# Side-chain replacements in a minibinder against a DUF5675 protein

A tryptophan sits in a loop beside the strands that form the binding site on this target, a DUF5675 domain-containing protein from Gammaproteobacteria. The binder meets it with two helices.

Target sequence: MKQEPFLKLITKNIPSVGTFGELFVGGFKQAVSVEREWQDNEKNISCVPAGRYKLIPHYSEKFGHVYALDNEALGVTPFGPSQRTLIYIHSANFPHELQGCIAFGETYHPFEWGVSDSKLATNKIYDLIKEQNIDEIEIIRY

Starting binder: MTKEEKRELYRKLYEEIKEIAEEDGVEFPPFPGPNDPSLESFEREARRALIQFLDYFSKKHRRIR

Folding the sequences together gives this model.
Amino acid sequence: MKQEPFLKLITKNIPSVGTFGELFVGGFKQAVSVEREWQDNEKNISCVPAGRYKLIPHYSEKFGHVYALDNEALGVTPFGPSQRTLIYIHSANFPHELQGCIAFGETYHPFEWGVSDSKLATNKIYDLIKEQNIDEIEIIRY
Amino acid sequence: MTKEEKRELYRKLYEEIKEIAEEDGVEFPPFPGPNDPSLESFEREARRALIQFLDYFSKKHRRIR
């Protein structure tokens, strides 16, 4: 089986704080990440389950052109019906700015639980997805 | 959450990370002792441990062409 380029996101959930991680393509770190903490896949308060998700190009009035996560078996689809809908990769620096979406950063925030320069980092990841025809993210949670 | 509850959260995070990493033979620097009153010290060392953990285990799970 040939390996295809895909995003690999390795995370650690921190109860009462958030979920933080590092994003890789082909063994090379591309960004750090921030999400909500795990709360049983509950809408608006939890990150999504670990697993492999298709990345679907999507337009959001709030965030512009983004990518939505899609894995029906895990209950996450762009438009439903499913436990989670409208879960995107979009920019944000802190867990409270997210409702279950995933944000990337250039570095971990120096003073708080979060990331820095999320707009820059997330836009670079959007470009990488397009340039390398990436269509999948694998999320691993510790 | 109180200051003391946060210190305990960070100590528990460190201990969990250390236990997982030591099963693979990776050693972590010591965590601040129970007599260190500083929440900032506990948070800083917990964040440092998390970063080291993610760097190590992300390489273990990566795929390459």

All structures here are computed, and every verdict on binding is a prediction from a modeled interface score, with nothing measured. Each mutant carries replacements in the binder and is compared with the incumbent, the best design so far.

## S58R, H61W, R63K

Q: In helix 2, S58 touches target I10 and F24, H61 meets target K8, I10, I140 and Y142, and R63 grazes target G26. What does replacing all three do?

A: The mutant ranks worse, with no reliable pose. Two bulkier side chains may crowd target I10.

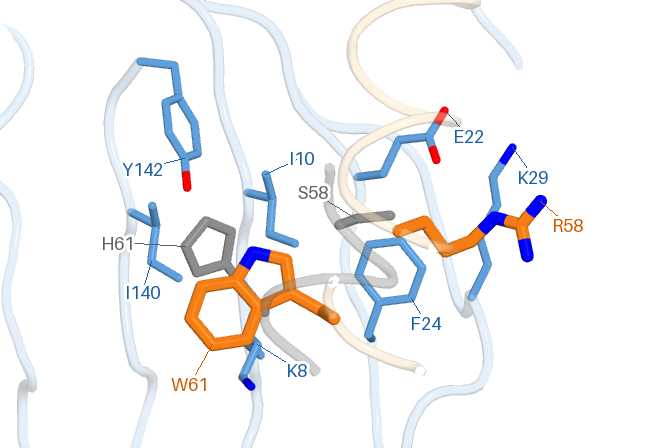
H61W and S58R near target I10, F24 and Y142, with old side chains gray, new ones orange and target residues blue. Only one of the repeated predictions is pictured each time, with dashes for its possible hydrogen bonds; the text follows the consensus of the predictions, so the two can differ.

## H61E

Q: H61 hydrogen-bonds to target Y142 and, through its backbone, to target K8. How does glutamate compare?

A: It ranks about level and is not kept. E61 retains the Y142 bond and forms a salt bridge with K8, perhaps offset by lost links from binder R47 and D55 to target P110 and K29.

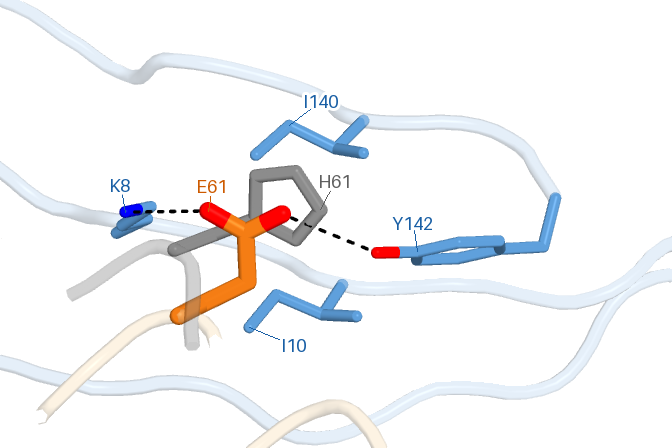
H61E with target K8, I10, I140 and Y142.

## F57M

Q: F57, in helix 2, rests against target Y142. What happens with methionine?

A: The mutant is far superior by the score and becomes the incumbent. M57 touches the same tyrosine, so the contacts leave the gain unexplained; a flexible chain may fit more easily than a rigid ring.

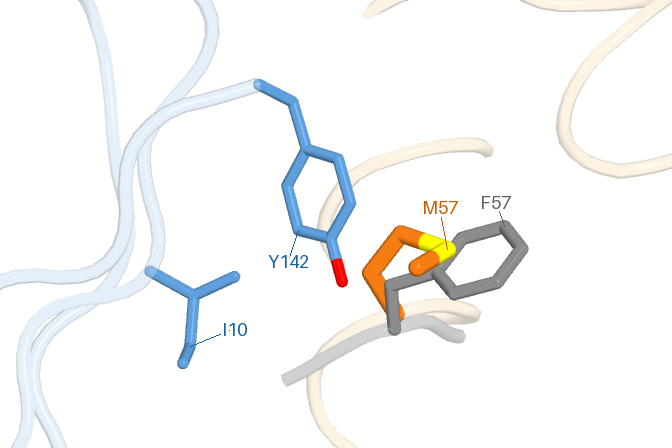
F57M beside target I10 and Y142.

## E27S, L54I, H61E

Q: Loop residue E27 has no lasting contact, L54 in helix 2 covers target T11, G21 and E22, and H61 bonds to target Y142. How does this trio fare?

A: It ranks far worse. I54 loses T11, while E61 keeps its bond to Y142 but stops packing against it. Looser packing may be responsible.

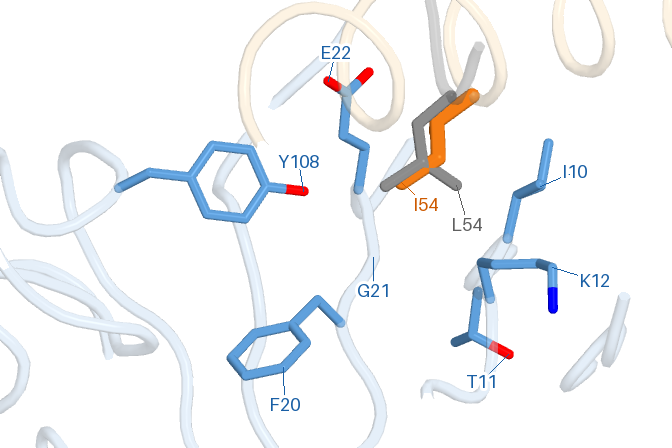
L54I over target T11, G21 and E22.

## L54H, H61L

Q: What if L54, over target G21, and H61, beside target Y142, trade side chains?

A: The swap is far inferior by the score and cannot be placed confidently. Leucine cannot make histidine's side-chain hydrogen bond, and a polar ring may fit poorly over G21.

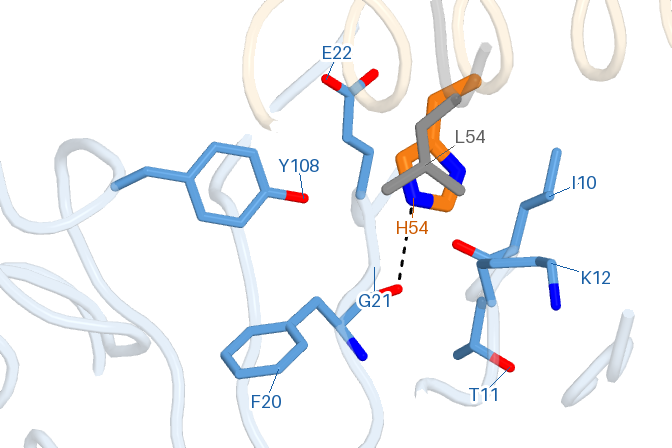
L54H over target T11, G21 and E22.

## A46L

Q: A46, in helix 2, lies against target W113. What does a larger hydrophobic side chain do?

A: This mutant ranks far worse. Binder L9 reaches target P15, but L46 makes no steady contact and binder Y10 stops packing against W113. The space beside the tryptophan probably suits a small residue.

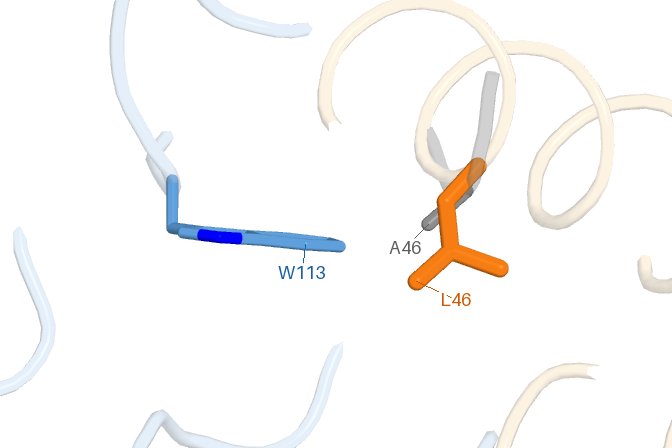
A46L beside target W113.

## Y10F, F53M

Q: Y10, in helix 1, hydrogen-bonds to target W113, and F53, in helix 2, touches target K12 and Y142. What follows from replacing both?

A: The pair ranks far worse, leaving the pose uncertain. Either the missing hydroxyl at 10 or the missing ring at 53 could be the cause.

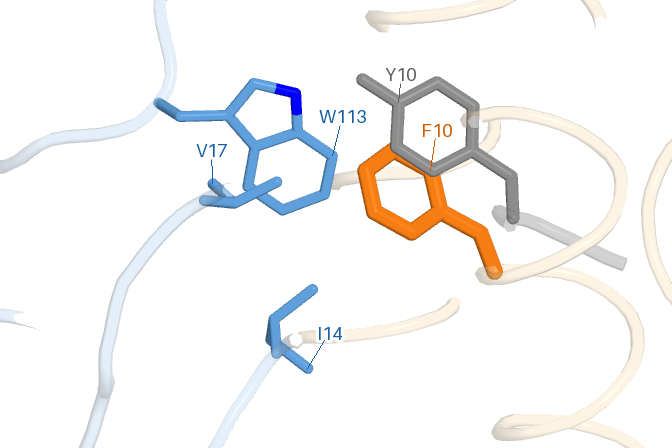
Y10F near target I14, V17 and W113.

## E16Y, R47F, H61M

Q: E16, in helix 1, pairs with target K12. In helix 2, R47 bonds to the backbone of target P110, and H61 to target Y142. How do more hydrophobic residues compare?

A: By the score they are far inferior, and no dependable pose emerges. Giving up these polar links together is a plausible reason.

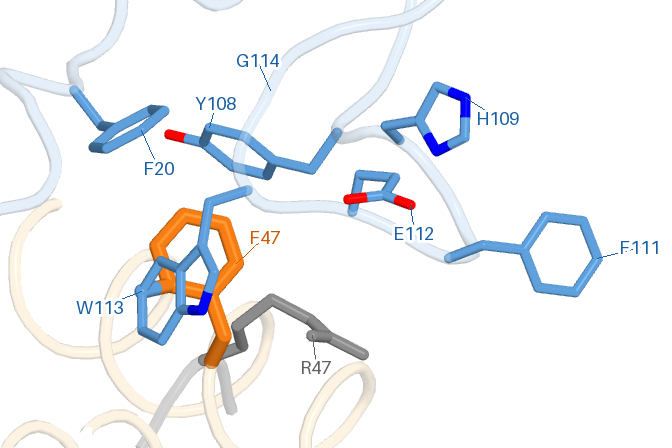
R47F near target F111, E112 and W113.

## E43D, L54M, H61R

Q: E43, in helix 2, bonds to target W113, L54 covers target G21, and H61 contacts target I10, I140 and Y142. Where does this combination rank?

A: It ranks far worse. M54 adds target I10 and K12, but the shorter D43 loses W113 and R61 keeps only I10. Those losses may outweigh the added packing.

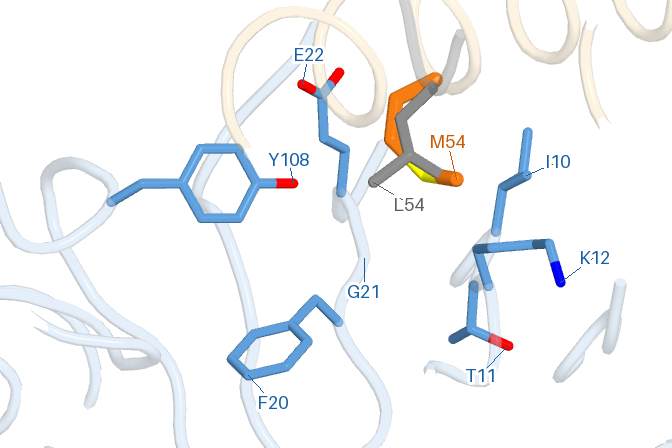
L54M among target I10, K12, G21 and E22.

## E43D, A46E, L50N

Q: E43 and A46 both touch target W113, while L50, a turn further along, meets target K12 and F20. What do these replacements bring?

A: The result is far inferior by the score, with no trustworthy pose. Polar groups at 46 and 50 would probably shed water near aromatic rings for little return.

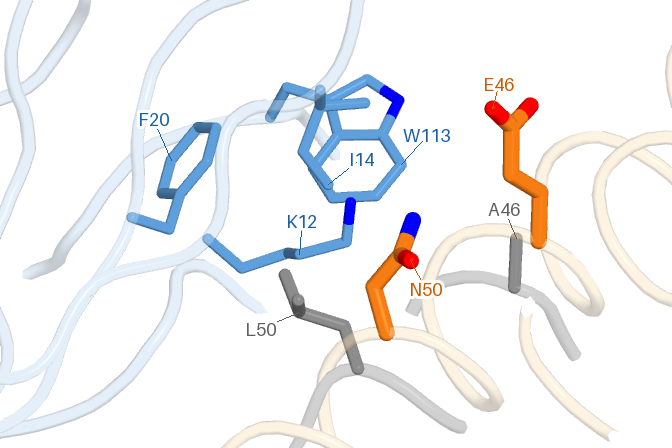
L50N and A46E near target K12, I14, F20 and W113.

## L54V, D55S, R65Q

Q: L54 covers target T11, G21 and E22, D55 sits close to that same glutamate, and terminal R65 has no steady partner. How does this set fare?

A: It ranks better, and all three replacements carry forward. V54 keeps G21 and E22, S55 brushes E22, and Q65 skims the area around target F24. Binder L50 gains target I14 and W113. Less repulsion between acids may help, though no replacement is tested alone.

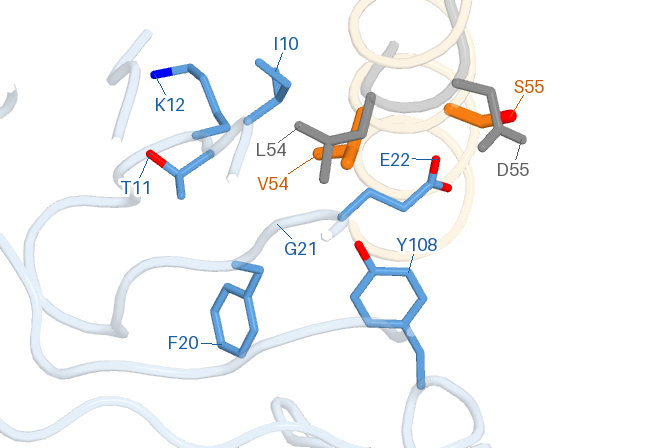
L54V and D55S near target T11, G21 and E22.

## H61E with M57, V54, S55 and Q65 present

Q: H61 now touches target I10, F24 and I140 and bonds to target Y142. What does glutamate do in this setting?

A: Here it ranks far worse. E61 still bonds to Y142 but leaves F24, and binder R62 loses a salt bridge to target E22. That knock-on loss may explain why a once neutral replacement is now costly.

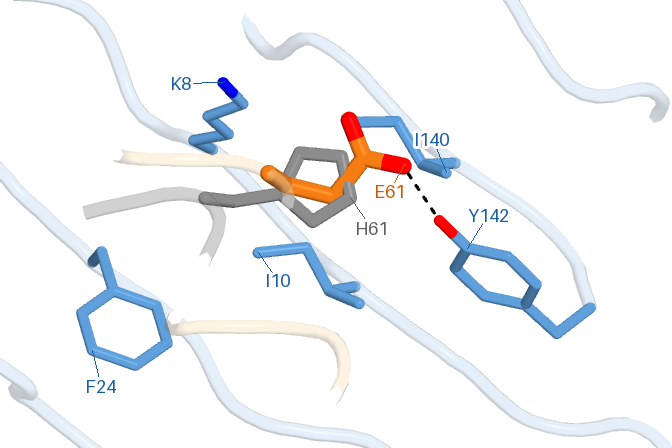
H61E with target K8, I10, F24, I140 and Y142.

## Y10F, E43Q, F53L

Q: Y10 bonds to target W113, E43 only grazes it, and F53 lies against target K12 and Y142. What if all three change?

A: The mutant is far inferior by the score, and its placement is unresolved. Suspicion again falls on the lost hydroxyl and ring, without separating them.

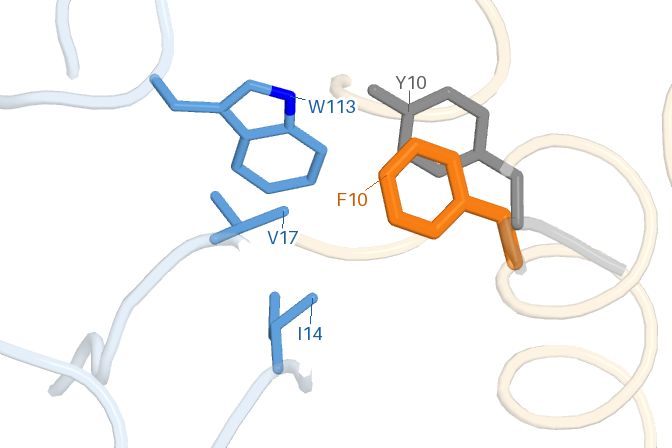
Y10F beside target I14, V17 and W113.

## M57F, R62L, Q65R

Q: M57 touches target Y142, R62 in helix 2 pairs with target E22, and Q65 makes only glancing contacts. How do two reversions and a leucine compare?

A: They rank far worse and yield no convincing pose. Undoing the earlier gain at 57 and removing the charge at 62 could both contribute.

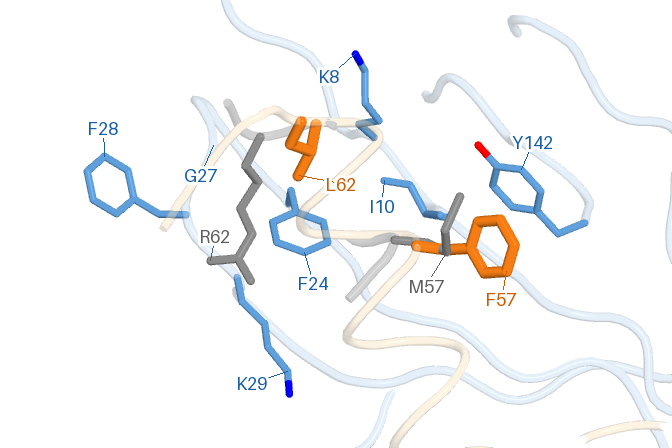
R62L and M57F near target F24, G27 and Y142.

## R62L

Q: Besides pairing with target E22, R62 leans on target F24 and G27. What does leucine alone do?

A: It is far inferior by the score. L62 packs against target K8, I10 and F24, but the salt bridge disappears, as does binder H61's bond to target Y142. Hydrophobic contact apparently cannot substitute for these polar links.

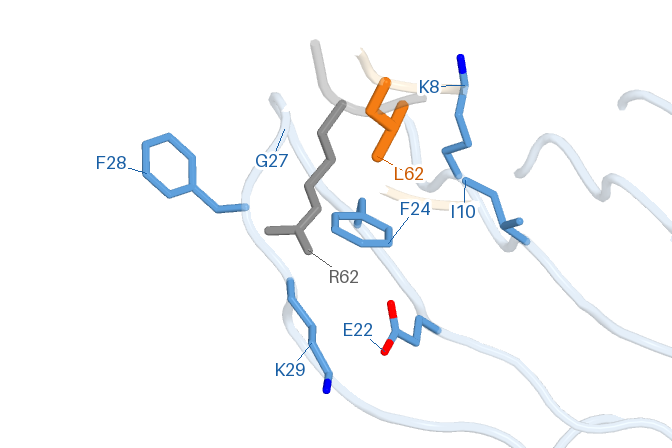
R62L among target K8, I10, E22 and F24.

## L13T, I17M

Q: In helix 1, L13 touches target I14 and I17 touches target K12. Where do threonine and methionine rank?

A: The pair ranks better and becomes the incumbent. T13 shifts to target P15, while M17 stays on K12. A smaller residue and a more flexible one may let the helix settle, but their separate effects are unknown.

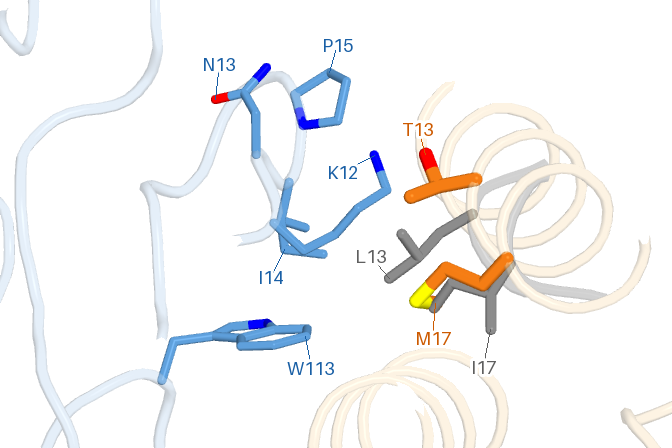
L13T and I17M near target K12, I14 and P15.

## E43D, F53L

Q: E43 lightly touches target W113, and F53 rests on target K12 and Y142. What happens when both shrink?

A: The mutant ranks far worse. Neither new residue holds a contact. Binder R47 and I51 gain contacts, but binder A46 loses W113 and binder L50 loses target K12 and F20, suggesting that helix 2 shifts.

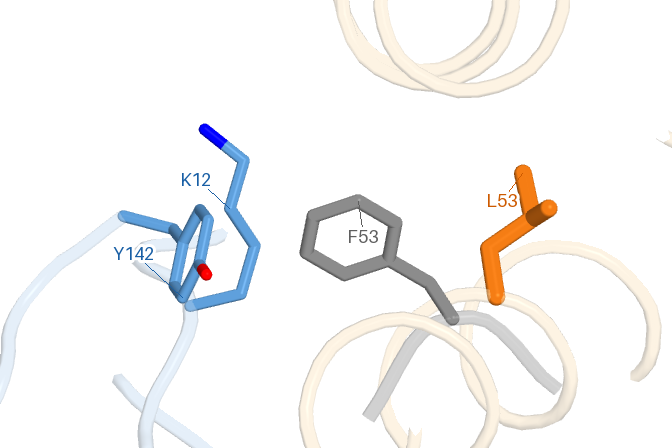
F53L beside target K12 and Y142.

## V54I

Q: V54 sits over target G21 and E22. What difference does an extra carbon make?

A: Isoleucine is inferior by the score. It adds target T11 and K12, yet binder S58 and R62 lose their hold on E22, and binder H61 leaves target F24. The added bulk may nudge the helix end out of place.

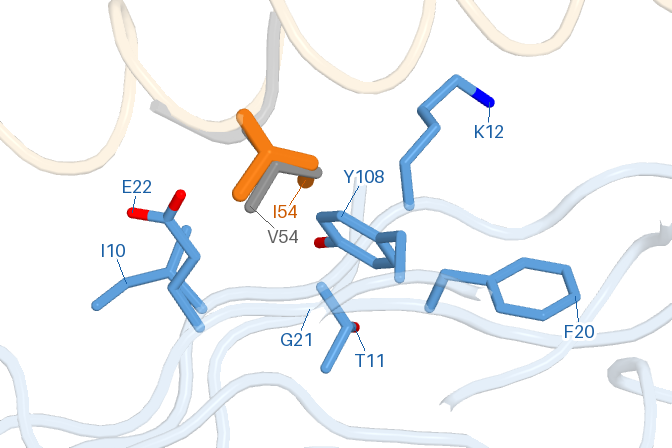
V54I among target T11, K12, G21 and E22.

## What the predictions favor

The best design combines L13T, I17M, L54V, D55S, F57M and R65Q. It ranks far better than the start, and its interface is predicted with confidence.

Final binder: MTKEEKRELYRKTYEEMKEIAEEDGVEFPPFPGPNDPSLESFEREARRALIQFVSYMSKKHRRIQ

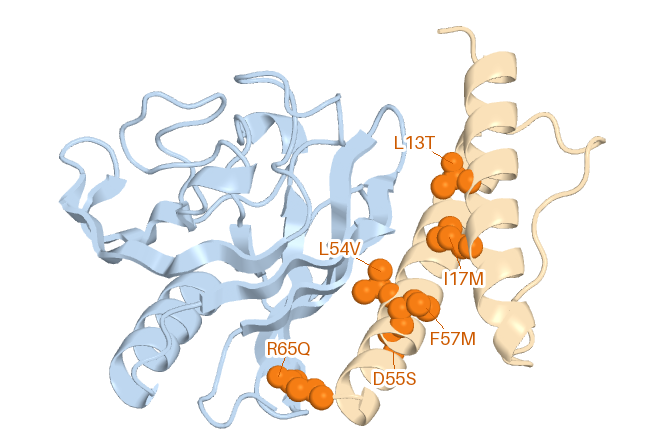
The final complex, with the target pale blue, the binder pale orange and changed side chains as orange spheres.

Around target W113, the predictions favor a hydrogen-bonding tyrosine at binder position 10, a small alanine at 46 and a hydrophobic leucine at 50. Across the strands, they favor compact valine at 54, flexible methionine at 57, histidine at 61 to bond with target Y142, and arginine at 62 to pair with target E22. Support for binder Y10 and L50 comes only from combined replacements, as it does for T13, acidic E16, M17, aromatic F53 and uncharged S55.

The predictions disfavor bulk at 46, isoleucine in place of valine at 54, phenylalanine at 57, and trading the binder's salt bridges or hydrogen bonds for extra hydrophobic contact.